# Tuning a minibinder against an Asticcacaulis DUF559 protein

The target, a DUF559 domain-containing protein from Asticcacaulis: MRPQIKLPLARKLRREMTPPEVMIWSRLKGAPNSELRFRRQHPVGPYVLDFYCAKARLAIEIDGQIHGLAVVAHKDEQRDTWLRSQGIDVIRINAADVMADADAVAGIIWDSASARLQR

The starting 90-residue minibinder: QEIPSEEEAIDYIYKVFKEFTSDFLIPFEDRNEFKEESDDYMDLIIYLMKLVAKGDREKLREVWESLSEEERRFIENFIKQWEEYKKAAQ

The two are predicted to dock like this:
Amino acid sequence: MRPQIKLPLARKLRREMTPPEVMIWSRLKGAPNSELRFRRQHPVGPYVLDFYCAKARLAIEIDGQIHGLAVVAHKDEQRDTWLRSQGIDVIRINAADVMADADAVAGIIWDSASARLQR
Amino acid sequence: QEIPSEEEAIDYIYKVFKEFTSDFLIPFEDRNEFKEESDDYMDLIIYLMKLVAKGDREKLREVWESLSEEERRFIENFIKQWEEYKKAAQ
């Protein structure tokens, strides 16, 4: 059984979204169709994904850590391996890139999600 | 005597969110996802951004005046973080 204990934590994380995450979410929230719909702070197994498109099986992670904590960095490989085992691809985006041009970042996200929906 | 007014707070919020929003493609015909029972402050931020994009300062004032201290504090912290991210991106 997959644990469902993560749902309360996901709601707390939604309350603490950072400015680059809000900038991206504001562009993703109005998806033009249901196949490209992203959810924010989506729990999956032991992890919580910043943004997730179920139809594309695509997760978007905004890396906003200015301090560059080593613990966060080395956990990414284990997390990616697990997510890949579930058929989920992850795109990591630097918060600085979002702050510089959120529209360009959103375009990359849309292109990636659309490409995954193709047969 | 020199207590910041609500009007000064509203002007500052409007100015900051105007810098946030440029070509904000949020469909107005979608359901308003900010519900009275929702405690999702990110939808509150996006709703405020929609109001600023429309230029609806009167509605922004009404919403700000109706917010709890917790909600106001969240918005103020969000703006503070935005300023920090903006400085780091230089």

The site centres on a target helix carrying Pro19, Pro20, Val22, Met23, Trp25 and Ser26. Nearby target residues Ala95 and Met99 extend this largely nonpolar surface, while Arg15, Arg27, Lys29 and Arg40 add positive charge. The binder meets it mainly with helices 2 and 4, helped by helix 1 and the long loop that follows.

Every structure and binding outcome here is computed, and none is measured. Each round mutates the template, meaning the best binder so far.

## The long loop and helix 3

Problem 1. S22G: keep or toss, binding-wise?

Solution. Keep; predicted binding improves, and Gly22 enters the template. Neither serine nor glycine makes steady target contact from this loop position. However, the binder shifts, bringing Phe24 against target Arg27 and Asp103, and Phe28 against target Ser26. Glycine's backbone freedom may let the loop settle more comfortably.

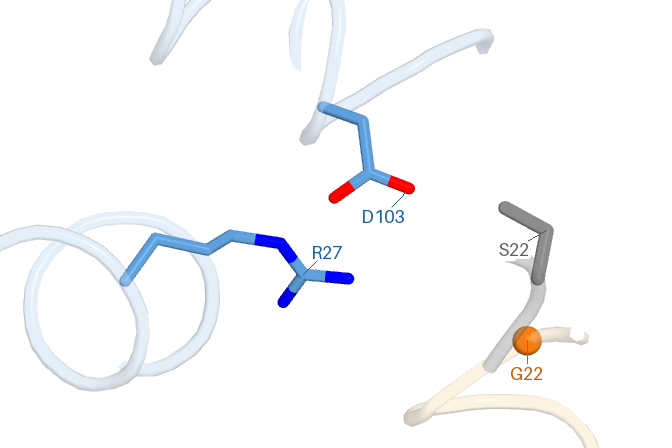
S22G, with the old residue in gray, the new in orange, and target Arg27 and Asp103 in blue. Dashes in these pictures mark polar contacts in a single prediction; only those that persist from model to model count as bonds in the text.

Problem 2. Could D23A give the binder a tighter hold on the target?

Solution. No, a looser hold is predicted, so the template stands. The loop's Asp23 has no lasting target contact, and the alanine variant cannot be placed reliably, leaving the loss unexplained.

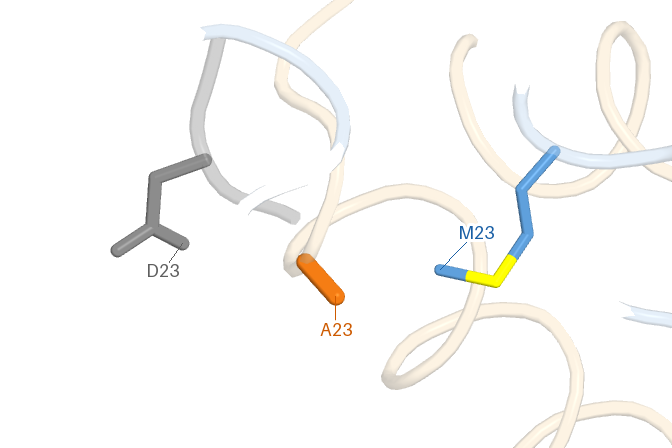
D23A laid onto the earlier pose, with target Met23.

Problem 3. If you try S66T, what outcome for binding would you anticipate?

Solution. Essentially no predicted change, and Ser66 stays. Threonine adds a methyl group on helix 3, and although the pose moves, neither residue engages the target.

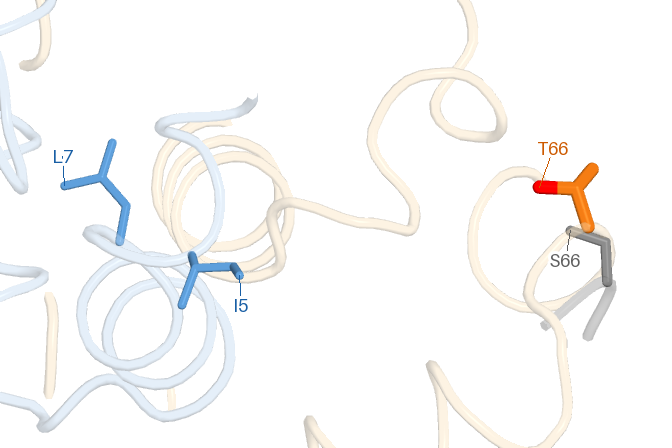
S66T, with target Ile5 and Leu7.

## Helix 4 and the other helices

Problem 4. Following E62W/Y85Q, how does binding compare with the template's?

Solution. It is predicted to be worse, and both mutations are dropped. Glu62 on helix 3 has no steady target partner, whereas Tyr85 on helix 4 nestles against target Thr18, Pro19, Pro20, Ala95 and Met99. Losing that ring is a plausible cause, but the variant's pose is uncertain and the two effects cannot be separated.

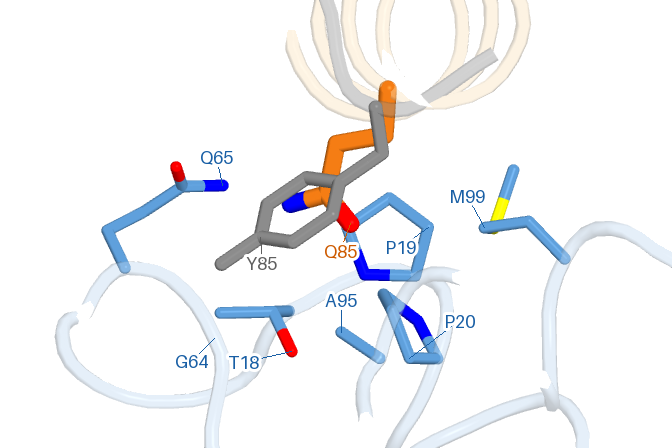
Y85Q, with target residues including Pro19, Pro20, Ala95 and Met99.

Problem 5. In terms of binding, is F78L an improvement or a regression?

Solution. A large predicted improvement, and Leu78 is carried forward. Both side chains reach from helix 4 to target Pro19 and Val22. With leucine the binder repositions, and Gln81 gains a hydrogen bond to the backbone of target Met17, while Tyr85 leaves target Ala95 and Ala89 leaves target Ala96 and Met99. The smaller side chain may seat the helix better in this template.

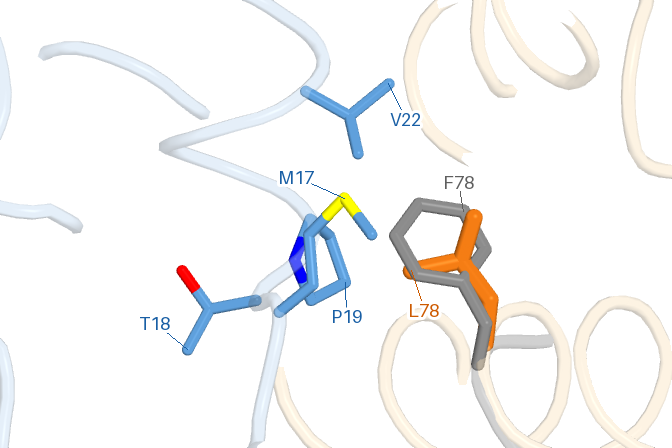
F78L, with target Met17, Thr18, Pro19 and Val22.

Problem 6. Y85T: keep or toss?

Solution. Toss; computed binding worsens sharply. Tyr85 covers target Pro19, Pro20 and Met99, but threonine reaches only the methionine. Aromatic rings stack well on prolines, and a short, branched side chain probably cannot span this patch.

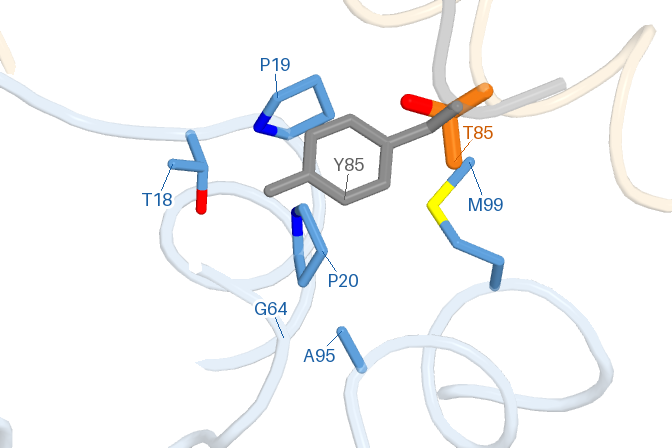
Y85T, with target residues including Pro19, Pro20 and Met99.

Problem 7. Could D43E tighten the binder's hold?

Solution. Yes, a tighter hold is predicted, and Glu43 joins the template. On helix 2, Asp43 forms a salt bridge with target Lys29, yet the longer glutamate finds no steady partner here. Elsewhere, Tyr85 gains contact with target Gln65. These changes do not clearly explain the gain.

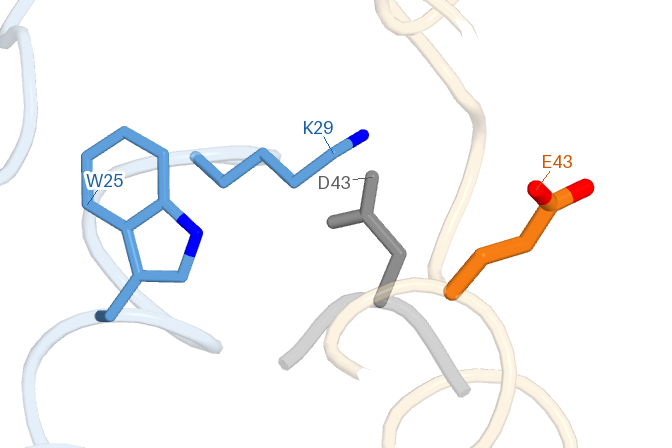
D43E, with target Trp25 and Lys29.

Problem 8. What would you anticipate for binding with L78F?

Solution. A steep predicted decline, so Leu78 stays. Leucine touches target Thr18, Pro19 and Val22; phenylalanine misses the threonine and shifts the pose. Phe20 loses its backbone hydrogen bond to target Arg27, Ile46 parts from target Lys29, and Tyr85 from target Gln65. New contacts made by Tyr85 and Ala89 apparently fail to compensate.

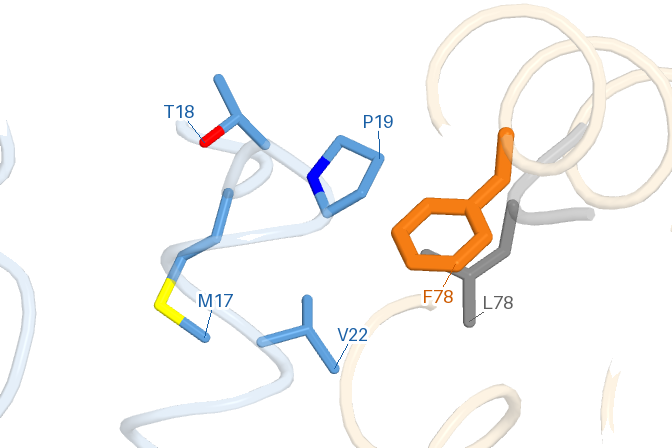
L78F, with target Met17, Thr18, Pro19 and Val22.

## From helix 1 to helix 2

Problem 9. Following F20M/T21V, how does the binder compare with the template?

Solution. It is predicted to bind better, and both mutations are adopted. These helix 1 positions retain their backbone hydrogen bonds to target Arg27. Met20 still touches target Met23 but lacks phenylalanine's contact with target Pro19. On helix 4, Tyr85, Lys86 and Ala89 pick up target Thr18, Met99 and Ala96 respectively, while on helix 2, Ile46 loses target Lys29. The benefit may be indirect, and neither mutation can be credited alone.

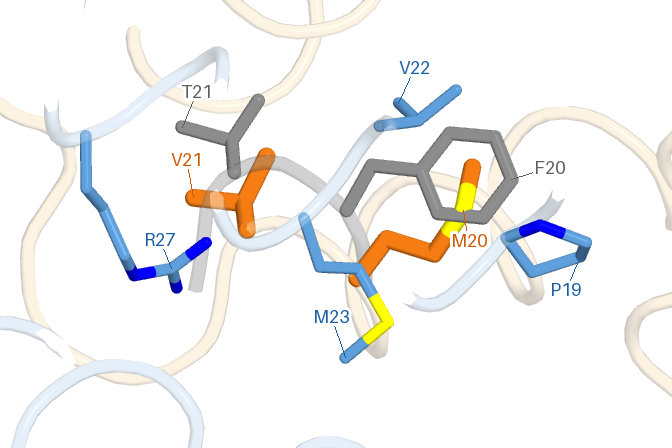
F20M/T21V, with target Pro19, Val22, Met23 and Arg27.

Problem 10. Is D39K an improvement or a regression in binding?

Solution. A severe predicted regression, so Asp39 remains. This loop residue pairs with target Arg15 in the starting design but has no steady contact in the current template. Lysine might be repelled by the site's positive charges, though the variant has no reliable pose to support that inference.

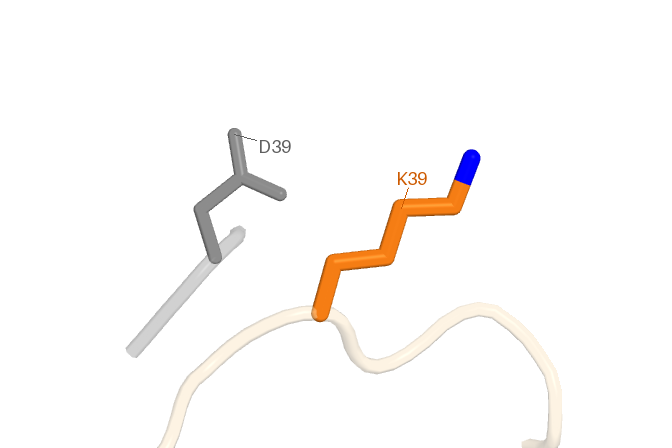
D39K laid onto the earlier pose, with no target residue close enough to draw.

Problem 11. I46L: keep or toss, binding-wise?

Solution. Either; predicted binding is similar, and the template retains Ile46. From helix 2, isoleucine rests on target Ser26, while leucine also reaches target Trp25 and Lys29. These equally sized nonpolar residues seem interchangeable despite the extra contacts.

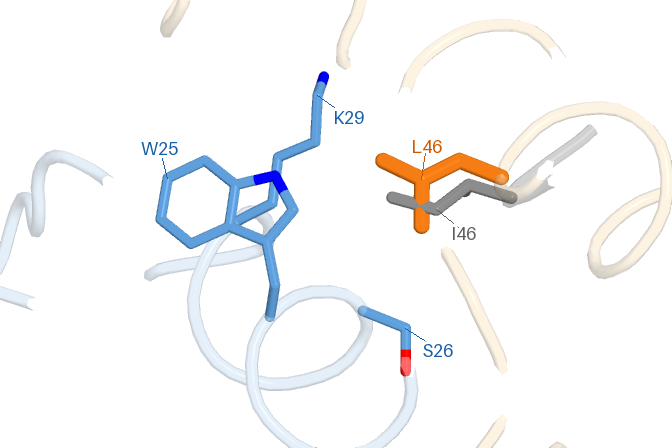
I46L, with target Trp25, Ser26 and Lys29.

## Along helix 4

Problem 12. Could A89L give a tighter hold?

Solution. No, the modelled hold stays similar, and Ala89 remains. Alanine touches target Ala96 and leucine adds target Met99, but Tyr85 loses target Thr18 and Ala95. The gain and losses may cancel.

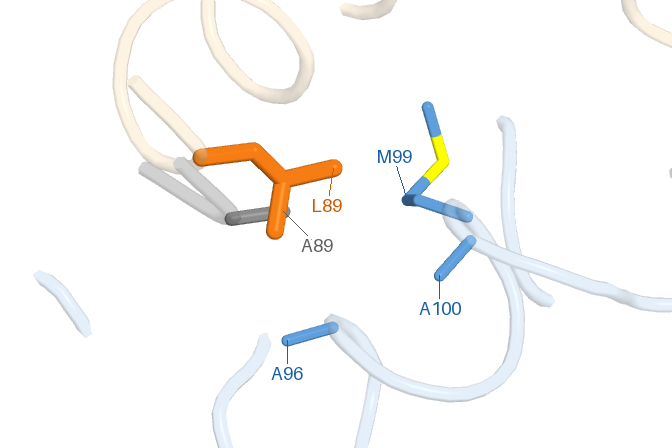
A89L, with target Ala96, Met99 and Ala100.

Problem 13. If you try L78F on the present template, what would you anticipate?

Solution. Essentially no change in predicted binding, and Leu78 is retained. Both residues contact target Pro19 and Val22. As the pose shifts, Glu43 gains a salt bridge to target Arg40, Met42 leaves target Trp25 and Arg40, and Asp23 loses a backbone hydrogen bond to target Asp103. Only F20M/T21V separates this template from that of round 8, so leucine's advantage appears to depend on the rest of the binder.

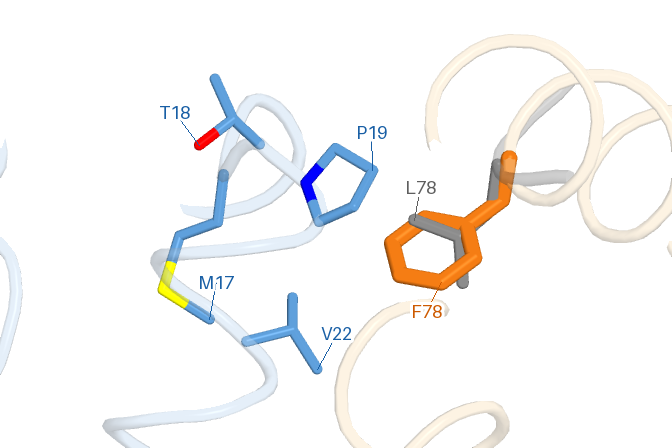
L78F, with target Met17, Thr18, Pro19 and Val22.

## The long loop and the surrounding helices

Problem 14. Following P27G, how does binding compare with the template's?

Solution. It is predicted to be comparable, so Pro27 stays. Neither loop residue holds the target directly. Phe34 gains contact with target Arg37 and Asp39 a salt bridge to target Arg40, while Glu43 loses target Lys29 and Leu78 loses target Val22, perhaps an even trade.

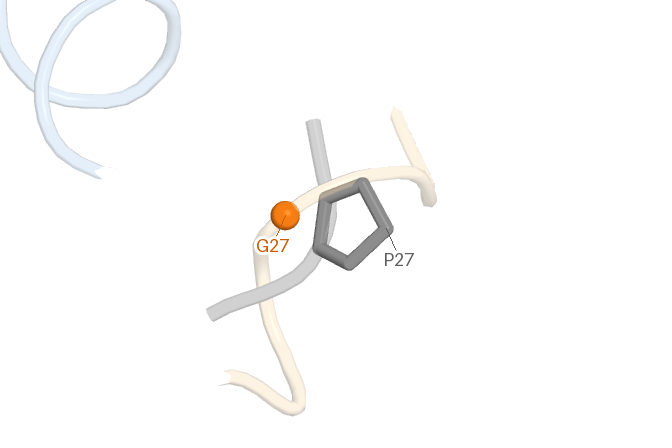
P27G, with no target residue near enough to show.

Problem 15. For binding, is S38H an improvement or a regression?

Solution. Neither; it is computed to perform on par and is not adopted. The pose moves, but the bulkier histidine, like serine, finds no lasting target partner from this part of the loop.

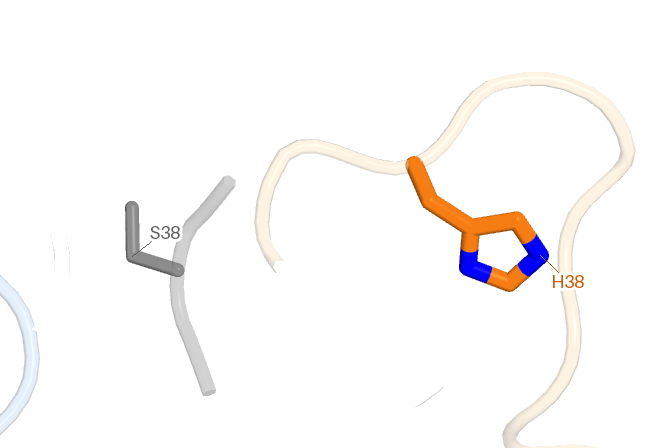
S38H, with the old binder laid onto the new pose and no target residue within drawing range.

Problem 16. I46A: keep or toss?

Solution. Toss; predicted binding worsens. Shortening this helix 2 side chain exchanges contact with target Ser26 for target Lys29, and Ile45 gains target Met17. Since leucine is tolerated, the position probably needs nonpolar bulk more than a particular shape.

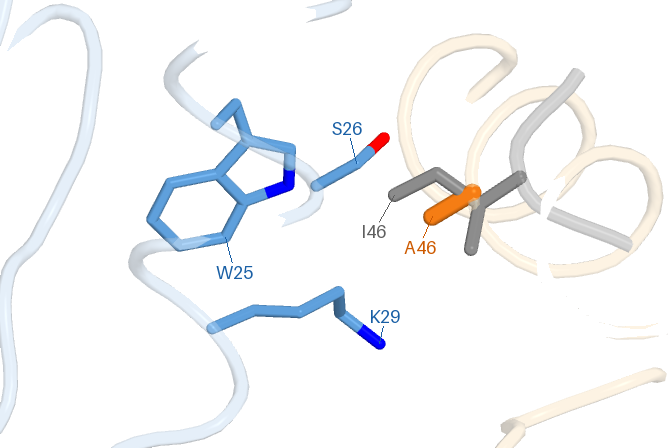
I46A, with target Trp25, Ser26 and Lys29.

Problem 17. Could N77K strengthen the binder's hold?

Solution. No, the expected hold is similar, and Asn77 stays. Although it lies on helix 4, neither asparagine nor lysine steadily touches the target, which may be why the added charge matters little.

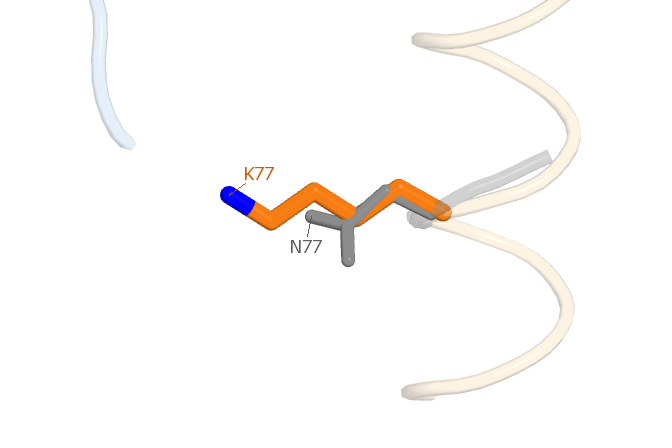
N77K, with no target residue close enough to draw.

Problem 18. What binding outcome would you anticipate from D23A/W64Y?

Solution. A large predicted decline, and neither mutation is kept. Position 64 on helix 3 has no steady target contact before or after. The loop's Asp23 makes a backbone hydrogen bond to target Asp103 despite their like charges; Ala23 instead touches target Met23 and makes a backbone hydrogen bond to target Arg27.

In the shifted pose, Phe24 meets target Val22 and Met23, and Leu25 meets target Arg27. Met20 and Val21 lose their bonds to that arginine, and Met20 leaves target Met23. The loop may be displacing helix 1. Round 2 makes D23A the likelier cause, though W64Y may contribute.

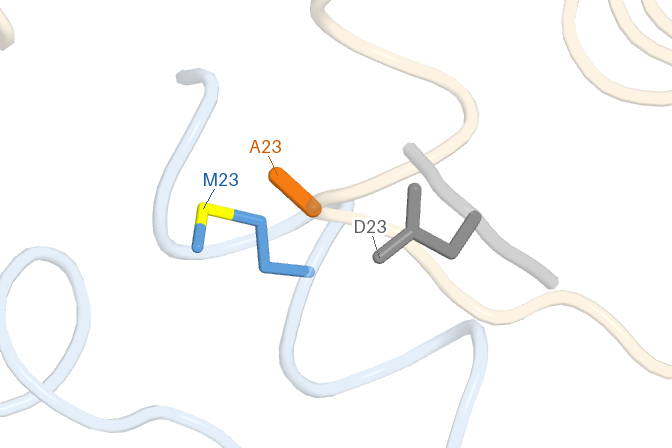
D23A, with the old binder laid onto the new pose and target Met23 shown.

## What the target wants from a binder

The best design emerges in round 9, carries F20M/T21V/S22G/D43E/F78L, and is predicted to bind far better than the start.

Its sequence: QEIPSEEEAIDYIYKVFKEMVGDFLIPFEDRNEFKEESDDYMELIIYLMKLVAKGDREKLREVWESLSEEERRFIENLIKQWEEYKKAAQ

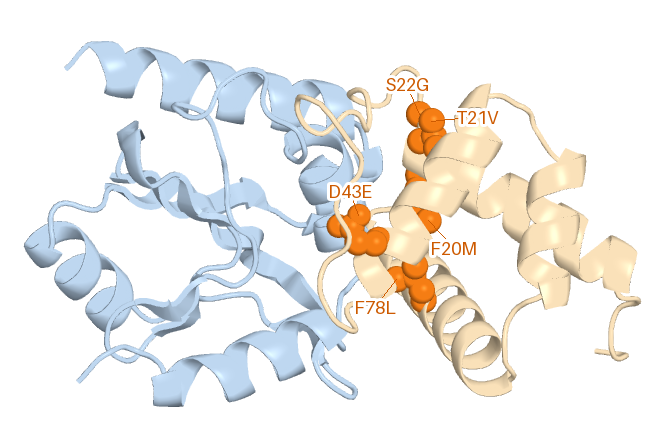
The final complex, with the target in pale blue, the binder in pale orange, and side chains that differ from the start as orange spheres.

The final interface is confidently modelled. On helix 4, the predictions favor a large aromatic residue at position 85: tyrosine covers the target patch around Pro19, Pro20 and Met99, and hydrogen-bonds to target Gln65 and the backbone of target Ile66. Leucine is the safer choice at 78, over target Pro19 and Val22, since phenylalanine at best matches it. Gln81 and Trp82 also lie against target Pro19, though neither is tested.

On helix 2, they favor isoleucine or leucine at 46, beside target Ser26, and glutamate at 43, which pairs with target Lys29 in the final model. Nonpolar Met42 and Ile45 cover target Val22. Where helix 1 enters the loop, they favor Met20 and Val21 together, with backbone hydrogen bonds to target Arg27, followed by Gly22 and Asp23.

The predictions argue against small side chains at binder positions 46 and 85, lysine at 39 and alanine at 23. They also caution against judging by contacts alone: added contacts can leave computed binding unchanged, while a loop residue with no steady contact can alter it greatly.